A tryptophan on a loop of the target, a bacterial DUF1579 domain-containing protein, offered its broad ring at a site otherwise built largely from strands. The binder was a 115-residue nanobody. All structures here were computed, and every effect on binding was judged from a modelled interface, with nothing measured.

Target: MEKTDQSSGKINPKAPAALSRFAFLIGKWQFNAKFHSGNGGWEEFEGTWEGRSILDGYAIADEYRMTNSSGEVIVLGMNFRVYDSARQLWNIKWLNALDGTWIDLASPEFGGAHFDDHSVSYIFKDPAAAWIYTRATYTSISRMHFTWLGEKSDDRNTWTEFMVIECHRTVS

Starting nanobody: QLQLVESGGGLVQAGGSMRLSCAASRNIVLYVMGWHRQAPGKQRELVAKIFGTYTNYADSVKGRFTISRDNTKNTVYLQMNSLKVEDTAVYYCAANSIFSSDYYWGQGTQVTVSS

Predicted structure:
Amino acid sequence: MEKTDQSSGKINPKAPAALSRFAFLIGKWQFNAKFHSGNGGWEEFEGTWEGRSILDGYAIADEYRMTNSSGEVIVLGMNFRVYDSARQLWNIKWLNALDGTWIDLASPEFGGAHFDDHSVSYIFKDPAAAWIYTRATYTSISRMHFTWLGEKSDDRNTWTEFMVIECHRTVS
Amino acid sequence: QLQLVESGGGLVQAGGSMRLSCAASRNIVLYVMGWHRQAPGKQRELVAKIFGTYTNYADSVKGRFTISRDNTKNTVYLQMNSLKVEDTAVYYCAANSIFSSDYYWGQGTQVTVSS
């Protein structure tokens, strides 16, 4: 009875079923992140991750905000996630609000997102740097928690962790 | 806008060493930083890159060149040892944020290796 409540978290029943695999992102999340900054140490960040069902439940949008220990916003942007049924591939695009650029996160070369019972991952090549593959992995997914793991590779065989984000759903 | 300024180039004899520096106009902690080079008549090629603890080198410079960074000074270095005539090129600093498709270049510094 509430089509207007589609923004409250529902995937459209007529949308590709694959879209529901990212439905766990819908809602508000607070996170802590560790970045491996070199010299045997790391740097810590915190922020918020907020997902929404958009376009009558045919897409997911998630806003990401990361701050450093001084409270300065250092990452600000949105992902847009849709499934292309004809090609059986994910389209995931990142908008960086701080510089107005876009990145394709699910390269067709790599088949988009890969799912198992406990995780989802995808690989993309950074188009501007043109020399490192990134693997993003969402794992330990539950109603109230998930982990995001970022890894880099030159050859997609050996992967080096650069960031771990621990996300906890918030209650408002 | 991120601005990059290279320094430290010049003339050096084969077998010698040289250190290049790249000063960035802002914090680079979440940037992939790199050195590229372009020899006369050739395309620009990657020499070395660094991101967090991750480093990677072109095969032609492995064991001779070392990339490093000092995040407190917003500076990236390229230590070049056992230089060869074929290392002669203009060396460019490059930067890309891990969450951006923008790519920034310095103006370059000439390295000339004489036999």
């Amino acid at each position: 009875m509430e089509k207007t409540d589609q923004s409250s978290g529902k995937i459209n029943p007529k949308a590709p079923a694959a879209l529901s695999r990212f439905a766990f992102l819908i809602g508000k999340w607070q996170f802590n992140a560790k970045f491996h900054s070199g010299n045997g140490g790391w740097e810590e960040f915190e922020g918020t991750w907020e997902g929404r069902s958009i376009l009558d439940g045919y897409a997911i949008a998630d806003e990401y905000r990361m701050t450093n220990s001084s409270g300065e916003v250092i990452v600000l942007g949105m992902n847009f996630r849709v499934y292309d049924s004809a090609r059986q591939l994910w389209n995931i695009k990142w908008l960086n609000a701080l510089d107005g650029t876009w990145i394709d996160l699910a390269s067709p070369e790599f088949g988009g997102a890969h799912f198992d019972d406990h995780s989802v991952s995808y690989i993309f090549k950074d188009p501007a740097a043109a020399w490192i593959y990134t693997r993003a992995t969402y794992t330990s997914i539950s109603r109230m928690h998930f982990t995001w793991l970022g890894e880099k590779s030159d050859d997609r065989n050996t992967w080096t962790e650069f960031m771990v984000i621990e996300c906890h759903r918030t209650v408002s | 806008q991120l601005q990059l300024v290279e320094s430290g180039g010049g003339l050096v004899q084969a077998g010698g060493s040289m250190r290049l520096s790249c000063a960035a106009s802002r914090n680079i902690v979440l940037y992939v930083m790199g050195w590229h080079r372009q020899a006369p008549g050739k395309q620009r090629e990657l020499v070395a890159k660094i991101f967090g603890t991750y480093t990677n080198y072109a095969d032609s410079v492995k064991g001779r060149f070392t990339i490093s960074r000092d995040n407190t000074k917003n500076t990236v270095y390229l230590q070049m040892n056992s230089l060869k005539v074929e290392d002669t090129a203009v060396y460019y600093c490059a930067a890309n944020s891990i969450f951006s498709s923008d790519y920034y270049w310095g103006q370059g510094t000439q390295v000339t290796v004489s036999s």

Numbering runs sequentially along each chain and follows no antibody scheme. At the start, the binder's CDR1 lay against target F35 and F45, CDR2 reached the loop tryptophan, W131, and CDR3 ran along target residues W94 to W102.

## Mutant 1: N96R

One would have expected N96R to bind more weakly than the starting design. In CDR3, the arginine kept the asparagine's contact with target A128 and added a salt bridge to target D126. These contacts did not explain the loss, though confining a large charged group may have cost more than the bridge repaid.

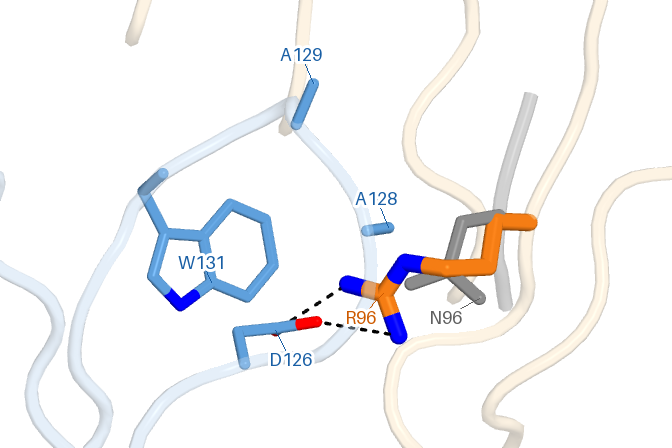
N96R near target D126, A128 and W131, with the old side chain gray, the new one orange and target residues blue. Here and below, any dashes link polar atoms that lie close in one sampled model; some don't hold up in repeat predictions, and the text doesn't count them.

## Mutant 2: V29Y+I98N

The computed verdict on V29Y+I98N was a large loss in affinity. Binder V29 had rested against target F35 and E43, and binder I98 against target F162. The mutant could not be placed reliably. Crowding by tyrosine or a polar amide beside an aromatic ring could each have been responsible.

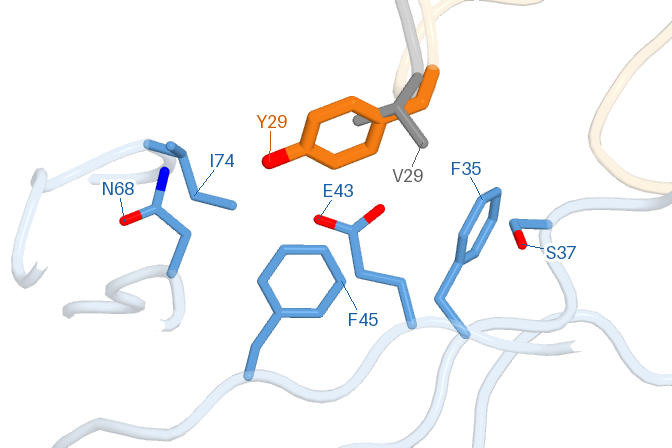
V29Y laid onto the earlier pose, near target F35, E43 and F45.

## Mutant 3: L30V+N96A

With L30V+N96A, the binder was expected to bind less tightly. Its L30, in CDR1, had occupied a hydrophobic patch of target F35, F45, I74 and M163, while its N96 touched target A128. Both changes shortened side chains and plausibly removed packing, but no dependable pose emerged to show this.

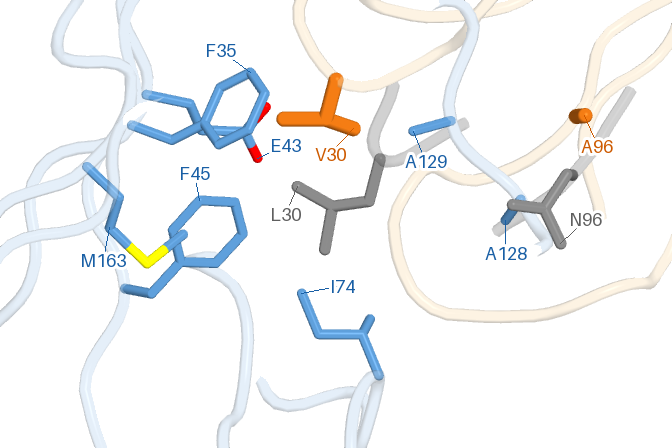
L30V+N96A with target F35, F45, I74, A128 and M163.

## Mutant 4: L30V+S97Y

Following L30V+S97Y, the binder was predicted to hold the target more weakly. Binder S97 had made no steady contact, and the new pose was uncertain. The recurrence of L30V suggested that valine was too short for the hydrophobic patch, although it was never tested alone.

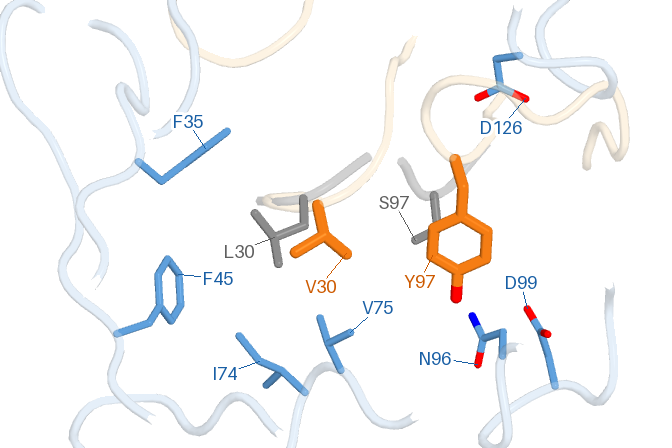
L30V+S97Y laid onto the earlier pose, with target F35, F45, I74 and D99.

## Mutant 5: I98L+D102S

I98L+D102S was likely an improvement, and became the running best. Binder L98 met target F162 as isoleucine had. Binder D102 had leaned on target T101 with its carboxylate near target D99, whereas the neutral serine only grazed them. Relief of charge repulsion was a reasonable explanation, though leucine's different branching may also have helped.

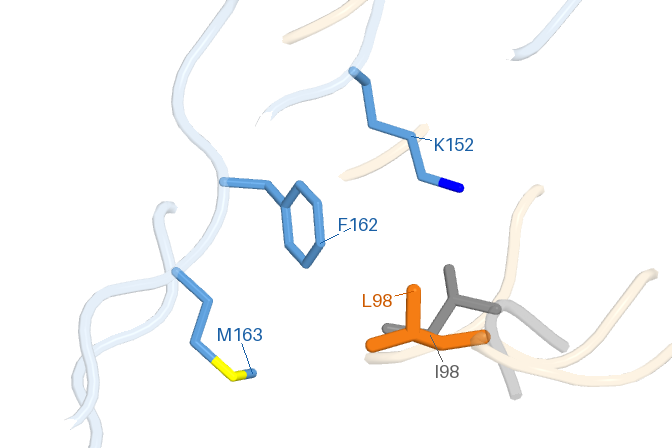
I98L beside target K152, F162 and M163.

## Mutant 6: V29F+S100H

All told, V29F+S100H was modelled as binding more weakly than the running best. Binder residue 29 left target F35 and E43 for S37. Binder H100 lay against target L98 and D99, without serine's hydrogen bond to the latter. The pose shifted, moving binder F51 from target K152 and F162 to A130 and W131, which suggested that at least one larger side chain did not fit.

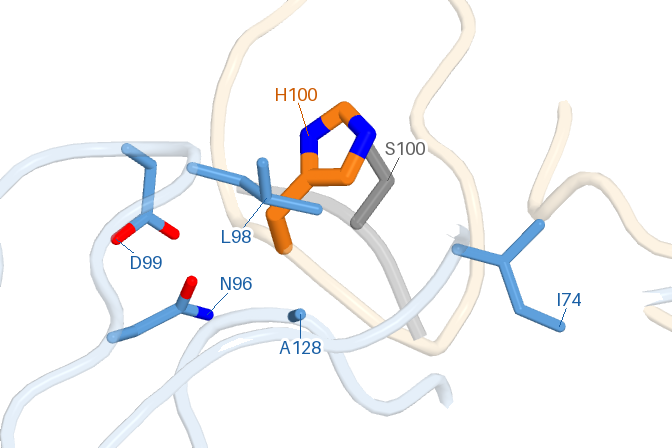
S100H near target N96, L98 and D99, with the old binder laid onto the new pose.

## Mutant 7: K49V+Y54F

One would have expected tighter binding from K49V+Y54F, and both CDR2 changes were carried forward. Binder K49 had formed a salt bridge, and binder Y54 a hydrogen bond, with target D154. Both were given up as valine settled against target W131 and I132, and phenylalanine against target I132, K152 and S153. Binder L46 and N56 also gained contact with W131, and binder R26 paired with target E72. Nonpolar packing may have been worth more here than polar bonds competing with water, but neither change could be credited alone.

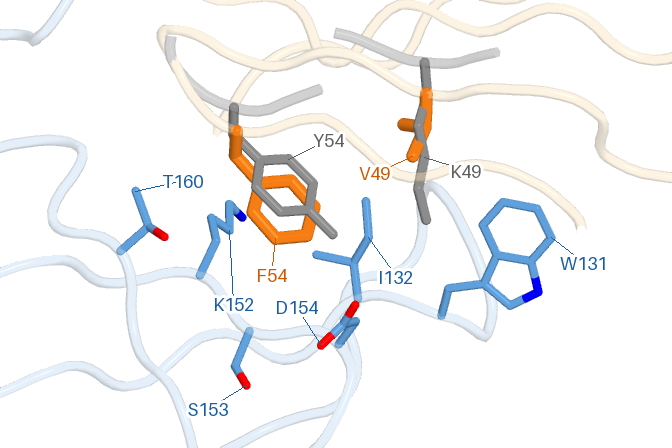
K49V+Y54F among target W131, I132, K152, S153 and D154.

## Mutant 8: S100L+S102K

The prediction for S100L+S102K was a steep fall in affinity. Leucine touched target N96 and D99 but could not replace the hydrogen bond from binder S100 to D99. Lysine reached the same aspartate without forming a salt bridge, and binder S101 lost its bond to the backbone of target W102. As in mutant 6, the loss of the S100 hydroxyl was a plausible cause.

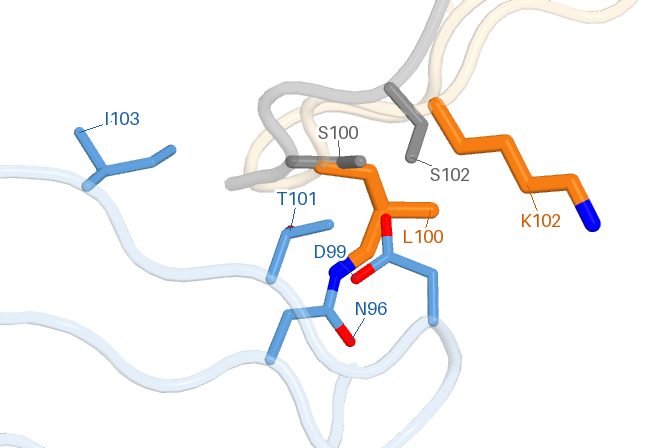
S100L+S102K beside target N96, D99 and T101.

## Mutant 9: L30E

With L30E, the binder was expected to bind far less tightly. Leucine had nestled among target F35, F45 and I74, and glutamate left the binder without a credible pose. This single change pointed to a need for nonpolar character, since a carboxylate there would shed water without finding a compensating partner.

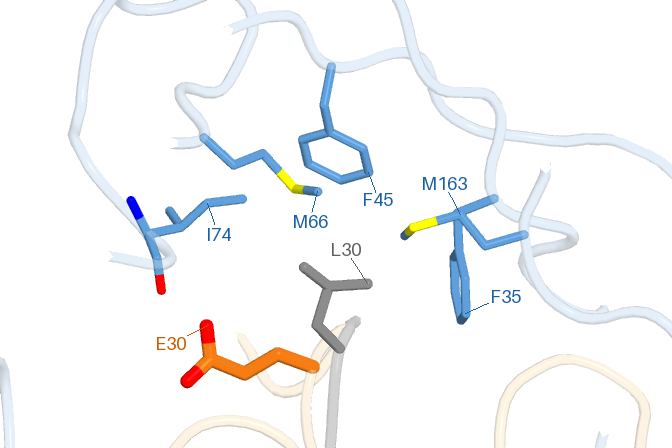
L30E laid onto the earlier pose, among target F35, F45 and I74.

## Mutant 10: L30H+A58W

Following L30H+A58W, predicted binding was much weaker. Binder L30 had faced the hydrophobic patch and binder A58 had touched target W131, but the new contacts could not be established. A polar histidine may have suited the patch poorly, or the added tryptophan may have crowded the target's own.

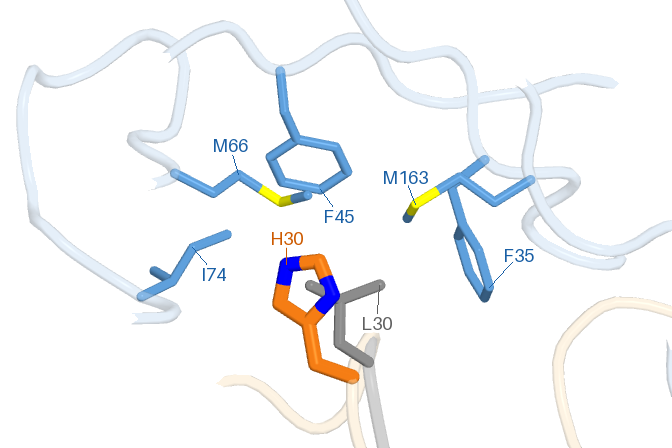
L30H laid onto the earlier pose, among target F35, F45 and I74.

## Mutant 11: F54I+F99Y

F54I+F99Y was likely a setback. Binder I54 kept contact with target K152 but lost I132 and S153. Binder Y99 stayed against target W94 and W148 and added I103 and F124, yet its backbone bonded only to target W94 and no longer to target N96. Either loss could have outweighed the wider contact.

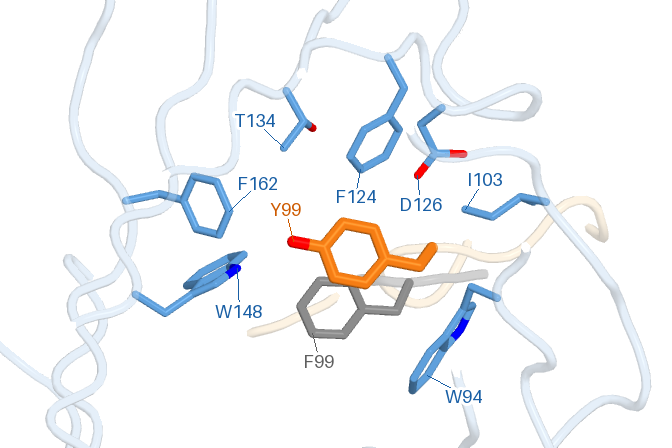
F99Y among target W94, I103, F124 and W148.

## Mutant 12: S101T

All told, S101T was computed to bind about as well as the running best, and was not kept. Threonine preserved the contact with target P127 but lacked serine's hydrogen bonds to target T101 and W102. Those bonds apparently contributed little, or the extra methyl group offset their loss.

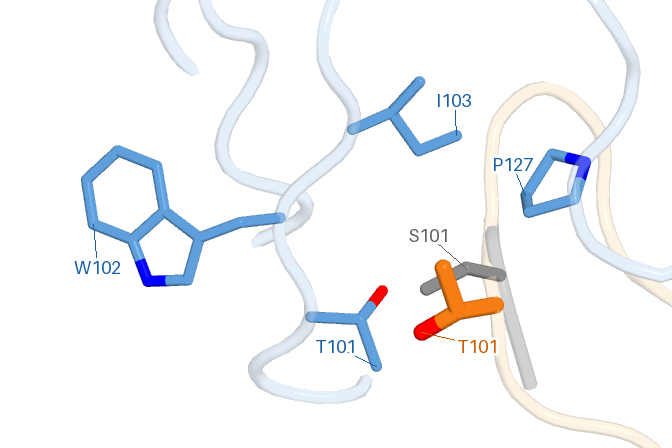
S101T beside target T101, W102 and P127.

## Mutant 13: V32H

One would have expected V32H to bind more tightly, and it became the running best. Valine at this CDR1 position had touched target A128. Histidine retained that contact and extended to target K152, lying against it and forming a hydrogen bond. The longer reach and a ring nitrogen able to accept a bond probably explained the gain, which came even though binder S101 lost its bond to target W102.

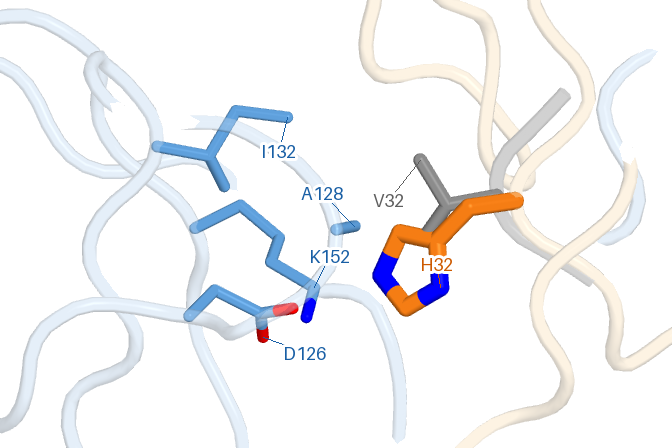
V32H among target D126, A128, I132 and K152.

## Mutant 14: F51A+G52L

The modelled reading of F51A+G52L was a large loss in affinity. Binder F51 had spanned target F35, K152 and F162, whereas alanine merely brushed target I132. Leucine, replacing a glycine that had skimmed target F35 to G38, took over the ring's partners. It may have filled the space less well, or CDR2 may have needed glycine's backbone freedom.

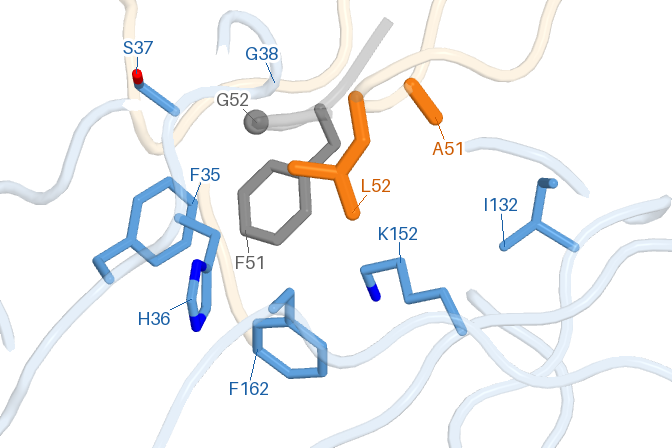
F51A+G52L with target F35, I132, K152 and F162.

## Mutant 15: R26H

With R26H, the binder was expected to bind about as tightly as before, so arginine stayed. Its salt bridge from CDR1 to target E72 disappeared, and histidine found no lasting partner. The bridge was presumably worth little, as is common for ion pairs open to water.

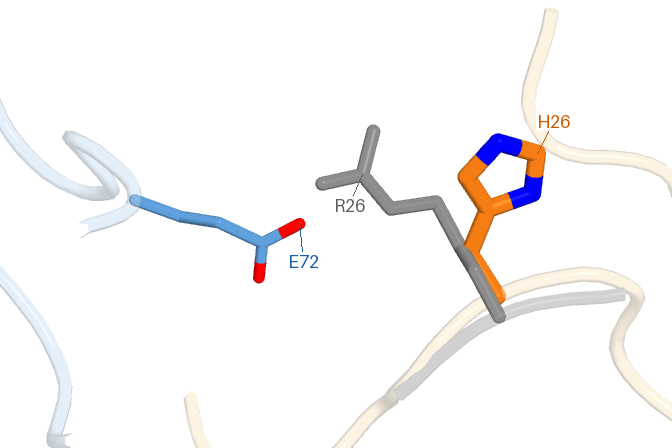
R26H near target E72.

## What the target favored

The best design overall was mutant 13, which carried V32H+K49V+Y54F+I98L+D102S. It was predicted to bind far better than the start, with a confidently modelled interface.

Final nanobody: QLQLVESGGGLVQAGGSMRLSCAASRNIVLYHMGWHRQAPGKQRELVAVIFGTFTNYADSVKGRFTISRDNTKNTVYLQMNSLKVEDTAVYYCAANSLFSSSYYWGQGTQVTVSS

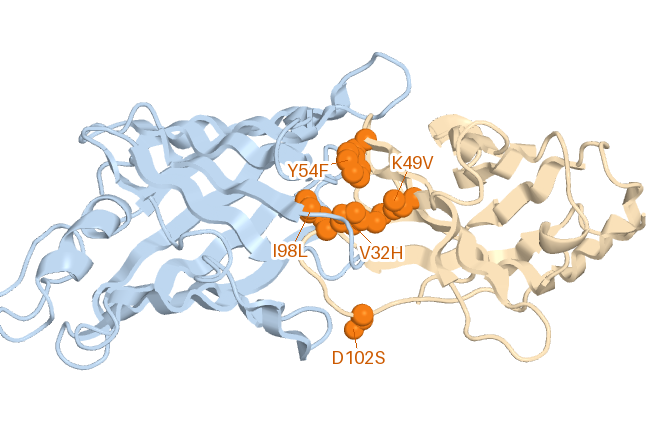
The final complex, with the target pale blue, the binder pale orange and side chains that differ from the start as orange spheres.

The predictions favored a largely nonpolar interface. Binder L30 sat among target F35, F45 and I74, with the compact V29 beside it. Binder F51 and L98 covered target F162, and binder F99 met target W94 and W148. Binder V49 and F54, favored as a pair, supplied hydrophobic surface around target I132.

The preferred polar groups were modest in size: histidine at binder position 32 for target K152, serine at 100 for target D99, and probably a neutral residue at 102 instead of an acid. The predictions argued against an acid at binder position 30 and arginine at 96. Less directly, through paired changes, they disfavored shortening L30, enlarging V29 or S100, and removing the rings of F51 or F54. Salt bridges were a poor guide, since predicted binding fell when one was added at position 96, and held or rose when those at 26 and 49 were lost.